Biochemist: The target is a PDZ domain-containing protein from Rotaria, possibly just one domain of it: MCQELPTFDYKDHWQEEEIVLERSSNDNDTSLGFRIAGGNDQPFVENFTSIIVIHITENGLVDRDGRLKLYDIILRVNGVDYSNIKHQTAVRILKMSRNIVQLLIRRLVPQLIEVIELKYSNGN

The starting binder is a nanobody: QLQLVESGGGLVQAGGSMRLSCAASRNIEHFTVGWHRQAPGKQRELVAKIFNSKTAYADSVKGRFTISRDNTKNTVYLQMNSLKVEDTAVYYCAAYIVALGLDYWGQGTQVTVSS

Modelled complex:
């Protein structure tokens, strides 16, 4: 039997952040330093099709910038909507981005993550 | 959907050992996997969890229990040594990513420690 998360309404507990990454001339031919999972054709798990950050390369551009986090949901890249996109299209757009990469991301607010972790850890 | 199946529970004498297994129906590499237990009349509590190579344990089991992961078998283990009567509980395996609001639970396996 699958157990659900607590019956909280999560819509008030998501935050969105705009992150603007800039490649220097020294970085022009390198990856941004993160990998994604998801896509409407390759769900991360059944019925979870969001594009998410699944890996951040140590000392890569994204890691050095510090704002993008593991499991961030990517909503938009340089004006392109990521909320209903195929996996390979999402990868291609990120790889073909020029020196300015504007990301809109969504994540759970840190306060809720802490509360949920306490419930599962029993760690008072 | 991701399914978790616990095995290895049963009856054991105090001071004995037992190994629980949690088999996942698919790759759980990116999940935190935890063992939780619930004794009669008590709330479910975390026993141990593992994410990548990092582990954490409840104080009541430190030094006696060891969680480990075999990603090639999609399986997580709980080695329980020096068992006490108070370890008697139903043990549940859970896999979760809190940041994504995802969690999956097994059906549980009974562990009974007799004196």
């Amino acid at each position: 039997m699958c157990q659900e998360l607590p019956t909280f309404d999560y819509k008030d507990h998501w935050q969105e952040e705009e992150i603007v990454l800039e490649r220097s001339s020294n970085d022009n031919d390198t990856s941004l330093g993160f990998r994604i999972a998801g896509g409407n054709d390759q769900p991360f798990v059944e019925n979870f099709t969001s594009i998410i950050v699944i890996h951040i390369t140590e000392n890569g551009l994204v890691d050095r910038d510090g704002r993008l986090k593991l499991y961030d949901i990517i909503l938009r890249v340089n004006g392109v909507d990521y909320s209903n996109i195929k996996h390979q299209t999402a990868v291609r757009i990120l790889k073909m981005s020029r020196n300015i990469v504007q990301l809109l991301i969504r994540r759970l607010v840190p306060q809720l993550i802490e509360v949920i972790e306490l419930k599962y850890s029993n760690g008072n | 959907q991701l399914q978790l199946v616990e095995s290895g529970g049963g009856l054991v004498q105090a001071g004995g050992s037992m190994r629980l297994s949690c088999a996942a129906s698919r790759n759980i590499e990116h999940f935190t996997v935890g063992w939780h237990r619930q004794a009669p009349g008590k709330q479910r509590e975390l026993v141990a969890k593992i994410f990548n190579s990092k582990t954490a344990y409840a104080d009541s089991v430190k030094g006696r229990f060891t969680i480990s992961r075999d990603n090639t078998k999609n399986t997580v283990y709980l080695q329980m040594n020096s068992l006490k009567v108070e370890d008697t509980a139903v043990y549940y395996c859970a896999a979760y990513i809190v940041a994504l609001g995802l969690d999956y639970w097994g059906q549980g396996t009974q562990v009974t420690v007799s004196s």

How does it sit on the target?

Structural biologist: Mostly through CDR3. Numbering sequentially along each chain, binder I97, A99, L100 and L102 cover a hydrophobic patch formed by target F44, V45, F48, I52 and Y71, while binder V98 meets target helix residues I113, I116 and E117. CDR1 adds H30 and F31 at the patch, and binder H36, D103 and W105 gather around target Y120. All the structures and outcomes here are computed predictions, untested by experiment.

Biochemist: What does the first step, N to F at position 52, do?

Structural biologist: Predicted binding is essentially unchanged. Neither side chain at this CDR2 position keeps a target contact. Binder L46 gains one with target N122, but the starting design remains the parent sequence.

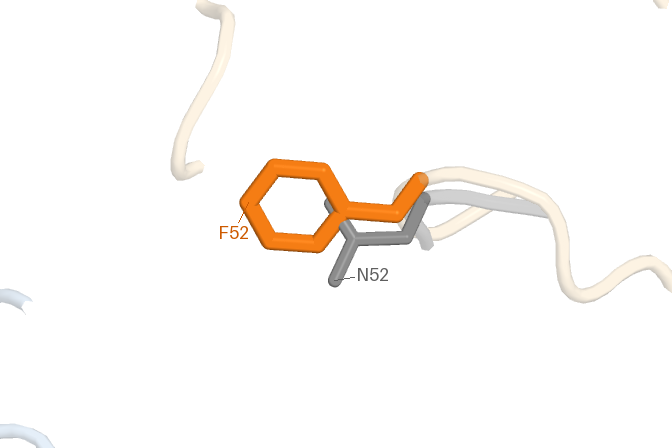
N to F at position 52, old side chain gray and new orange; target residues, blue in close-ups, are too distant to appear here. The close-ups each come from a single predicted structure, whose polar contacts are dashed; the discussion ignores those that don't recur across predictions.

Biochemist: What about R to H at position 26 with L to Q at position 102?

Structural biologist: The pair is expected to hurt and is dropped. Binder R26 in CDR1 only grazes target E46, whereas L102 in CDR3 rests on target F44 and V45. A polar amide may suit that greasy surface poorly, but the variant cannot be placed reliably, and either edit could be responsible.

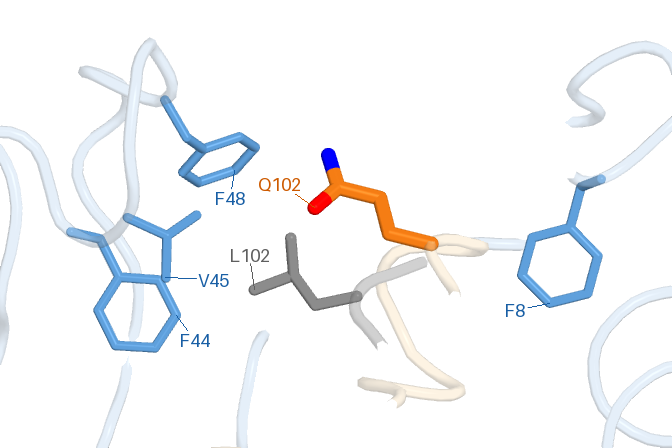
L to Q at position 102, with target F8, F44, V45 and F48.

Biochemist: And L to F at position 100?

Structural biologist: It is predicted to bind more weakly, so leucine stays. Binder L100 nestles among target F44, F48, I52 and Y71. The variant's placement is uncertain, but a rigid ring may be too bulky for that space.

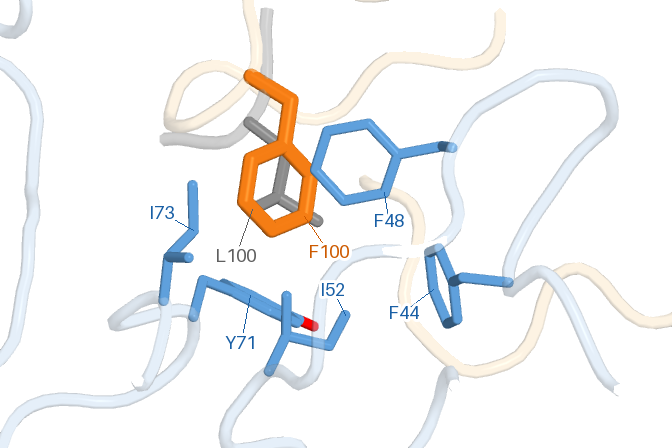
L to F at position 100, with target F44, F48, I52, Y71 and I73.

Biochemist: How does L to I at position 102 fare?

Structural biologist: Predicted binding stays about level, and the parent sequence stands. Isoleucine only brushes target F44 and V45, where leucine sits more closely. Keeping a similarly sized hydrophobic side chain may be enough.

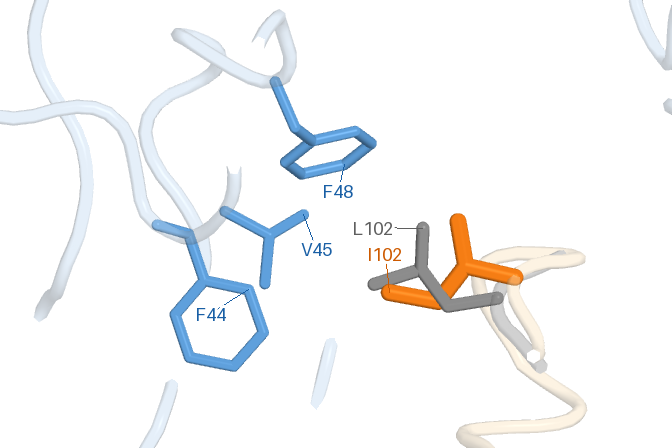
L to I at position 102, with target F44, V45 and F48.

Biochemist: What about G to A at position 101 with Y to I at position 104?

Structural biologist: The modelled interface improves, and this becomes the parent sequence. In CDR3, glycine hardly reaches target L108, while alanine lies against target F8. At binder position 104, a faint contact with target V45 fades. The added methyl may fill a gap or steady the loop, though this step alone cannot separate the edits.

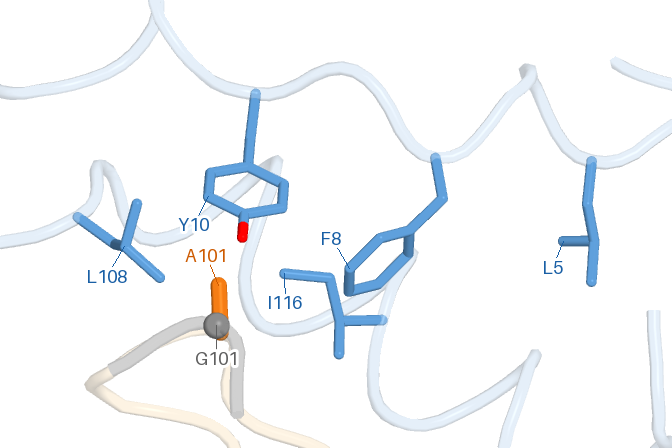
G to A at position 101, with target L5, F8, Y10, L108 and I116.

Biochemist: And V to Y at position 98 with L to Y at position 100?

Structural biologist: Predicted binding is greatly reduced, so neither is kept. In the parent sequence, V98 lies along target I113, I116, E117 and Y120, and binder L100 occupies the aromatic patch. The variant has no dependable placement. Large, polar-tipped rings may crowd these sites, but their separate effects are unknown.

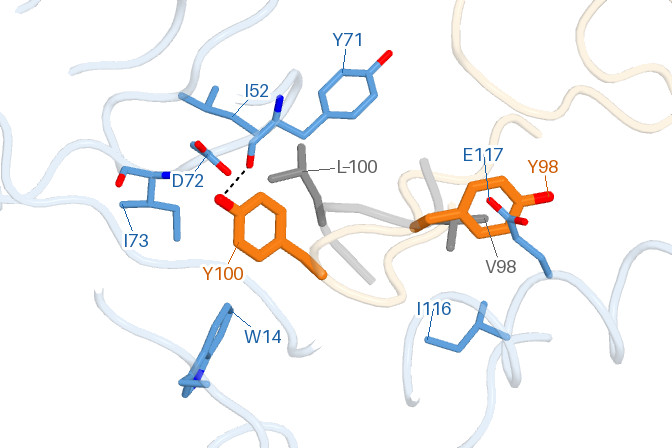
V to Y at position 98 and L to Y at position 100, with target residues including W14, I52, Y71 and I116.

Biochemist: What does N to F at position 52 do in this parent sequence?

Structural biologist: It again makes little difference to predicted binding and is left out. Neither residue engages the target consistently, so the ring seems to have nothing to work with.

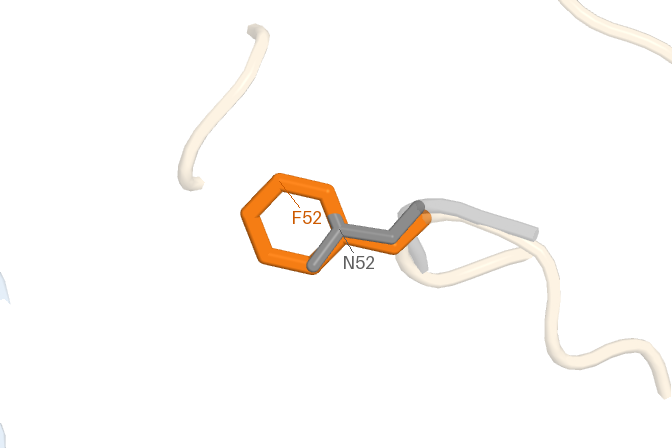
N to F at position 52, with no target residue near enough to show.

Biochemist: How about L to D at position 102 with D to T at position 103?

Structural biologist: That is a far poorer predicted binder, and it is discarded. In the parent sequence, L102 touches target F44, V45 and F48, while binder D103 forms a salt bridge with target K119 and a hydrogen bond to Y120. The new contacts are uncertain. Putting a charge by the hydrophobic patch and removing one beside the lysine could both be costly.

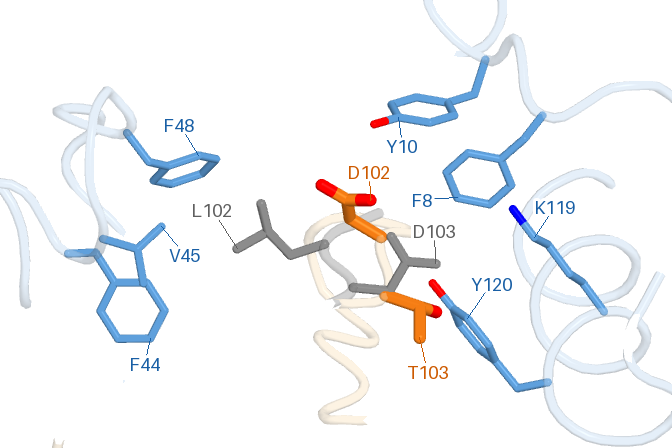
L to D at position 102 and D to T at position 103, overlaid on the earlier pose, with target residues including F44, V45, F48, K119 and Y120.

Biochemist: And H to L at position 30?

Structural biologist: This is predicted to bind more tightly and is carried forward. Both CDR1 residues contact target F44 and I54 and make a backbone hydrogen bond to target Y71. Since the partners are the same, leucine's nonpolar surface probably suits them better than histidine's polar ring.

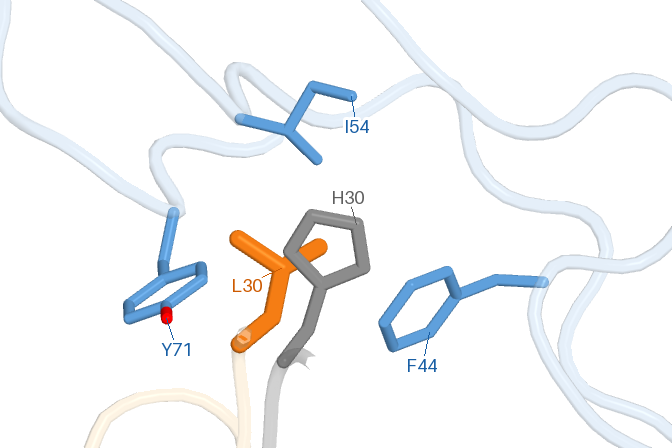
H to L at position 30, with target F44, I54 and Y71.

Biochemist: What happens with I to Y at position 104?

Structural biologist: Predicted binding is improved, so the original tyrosine rejoins the parent sequence. Both residues merely skim target V45, so the contacts don't explain the gain. It does suggest that alanine at binder position 101 drove the earlier paired improvement.

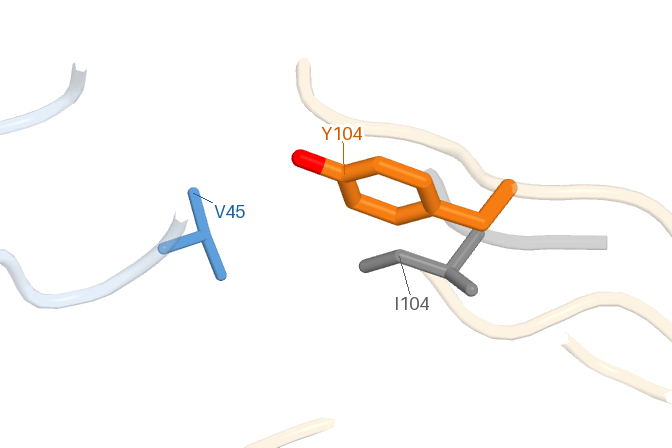
I to Y at position 104, with target V45.

Biochemist: What about D to M at position 103 with Y to M at position 104?

Structural biologist: The modelled interface deteriorates, and both are dropped. Binder M103 touches target L5 and Y120 but loses aspartate's salt bridge and hydrogen bond. Binder M104 grazes target Q3 instead of V45. Target V45 gains binder L102 but loses F31, and target Y120 loses binder V98 and W105. The missing polar bonds are a plausible cause, though losing the tyrosine may contribute.

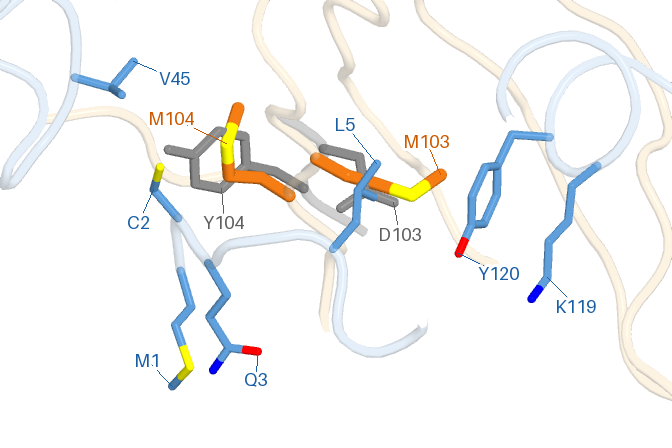
D to M at position 103 and Y to M at position 104, with target residues including Q3, L5, V45, K119 and Y120.

Biochemist: And L to P at position 102?

Structural biologist: It is expected to hurt badly, so leucine stays against target F44 and F48. No trustworthy pose emerges for the variant. Proline offers less reach and restricts the backbone, which could distort CDR3.

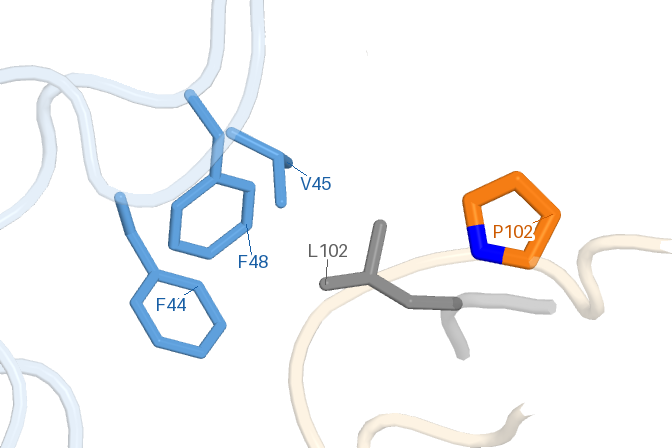
L to P at position 102, overlaid on the earlier pose, with target F44, V45 and F48.

Biochemist: How does K to G at position 49 fare?

Structural biologist: Predicted binding falls sharply, and lysine is retained. Either residue at this CDR2 position scarcely reaches target Y120, yet the binder shifts. Its V98 loses target E117 and Y120, and its D103 loses the hydrogen bond to Y120, while binder T32 and A101 pick up target Y120 and W14, respectively. Lysine may support the binder's shape in a way that flexible glycine cannot.

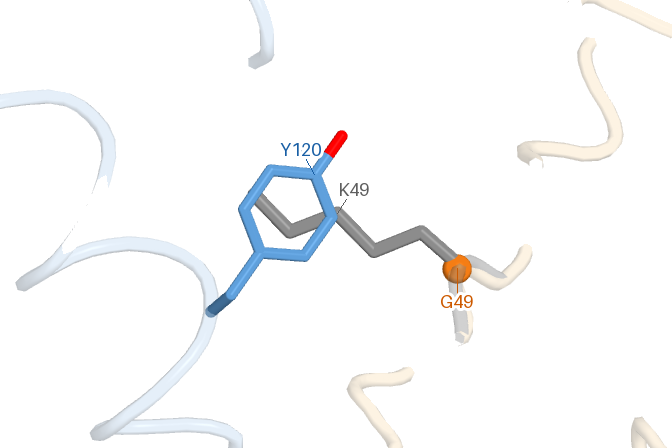
K to G at position 49, with the old binder overlaid on the new pose beside target Y120.

Biochemist: What about A to N at position 58 with Y to L at position 96?

Structural biologist: Predicted binding is reduced, so the parent sequence stands. In CDR2, alanine lightly touches target N122 and N124, whereas asparagine hydrogen-bonds to the backbone of target G123. In CDR3, leucine keeps tyrosine's contact with target Y120, but binder V98 and D103 no longer press against that ring. Looser packing there may outweigh the new bond, although neither edit is isolated.

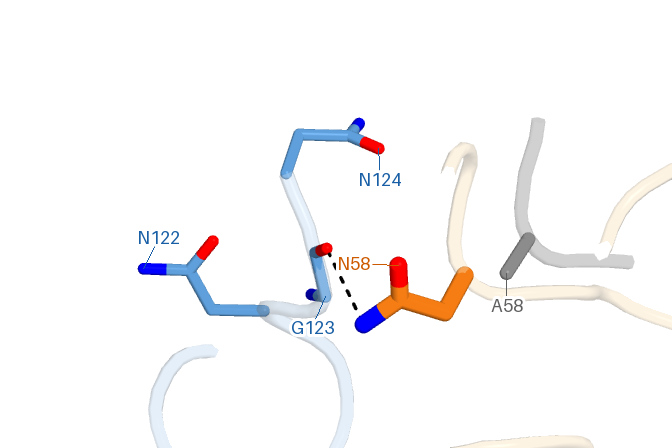
A to N at position 58, with target N122, G123 and N124.

Biochemist: And R to W at position 26?

Structural biologist: Predicted binding is roughly unchanged, and arginine stays. It hydrogen-bonds to the backbone of target F44 and leans on V45, which tryptophan only brushes. Binder Q1 also loses its backbone hydrogen bond to target E46, while binder L2 gains target V45, perhaps compensating.

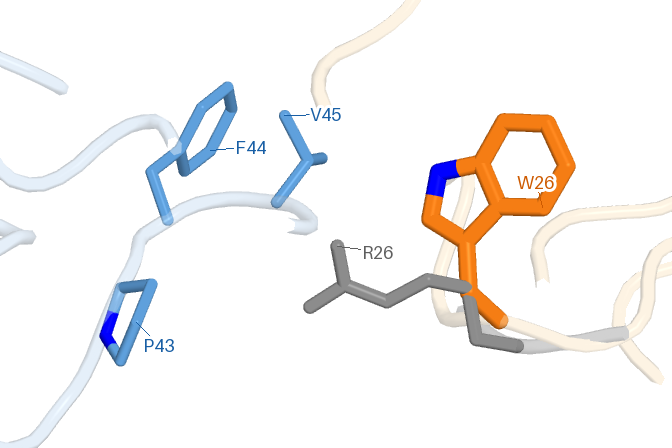
R to W at position 26, with target P43, F44 and V45.

Biochemist: What does L to N at position 30 do?

Structural biologist: It gives a poorer predicted binder and is not kept. Asparagine retains the contacts with target F44 and I54 and the backbone bond to Y71, but binder L100 loses target I73. As with histidine, a polar side chain seems less suited here than leucine.

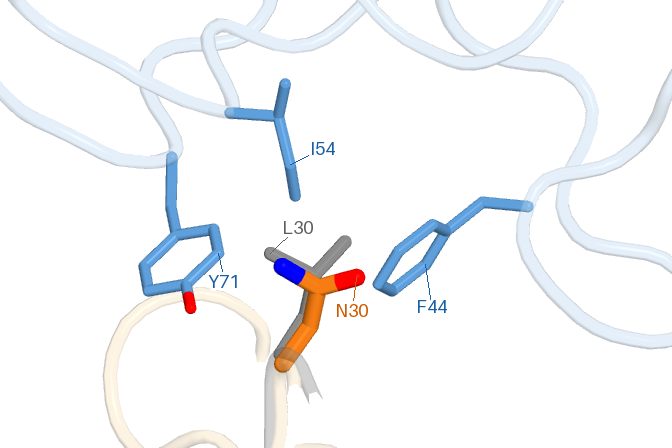
L to N at position 30, with target F44, I54 and Y71.

Biochemist: Which design comes out best overall?

Structural biologist: The one carrying H to L at position 30 and G to A at position 101. It is a far better predicted binder than the start, with moderate confidence in its modelled interface: QLQLVESGGGLVQAGGSMRLSCAASRNIELFTVGWHRQAPGKQRELVAKIFNSKTAYADSVKGRFTISRDNTKNTVYLQMNSLKVEDTAVYYCAAYIVALALDYWGQGTQVTVSS

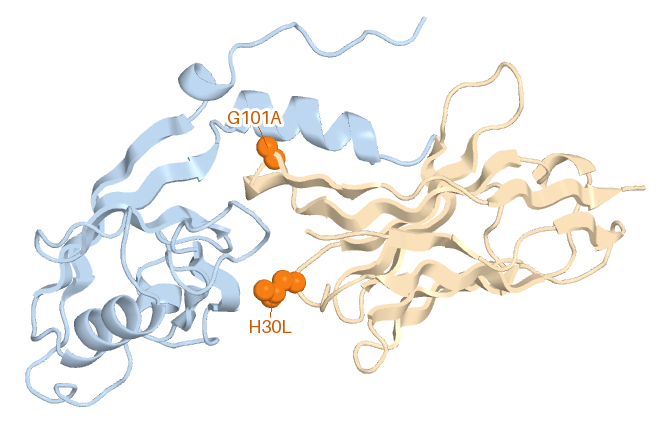
The final complex, target pale blue and binder pale orange, with side chains that differ from the start as orange spheres.

Biochemist: So what does this target want from a binder?

Structural biologist: The predictions favor aliphatic side chains on the patch around target F44 and Y71: leucine at binder positions 30 and 100, and leucine or isoleucine at 102, probably helped by alanine at 101 against target F8. Along the target helix, they favor keeping binder Y96, V98 and the acidic D103, which pairs with target K119 and Y120, though that evidence comes from combined edits. Binder K49 and Y104 are worth retaining despite their slight contacts.

They disfavor polar residues at binder position 30, phenylalanine at 100, proline at 102 and glycine at 49. Paired edits also caution against tyrosines at 98 and 100 and polar or charged residues at 102, while extra aromatic bulk at 26 or 52 brings no predicted gain.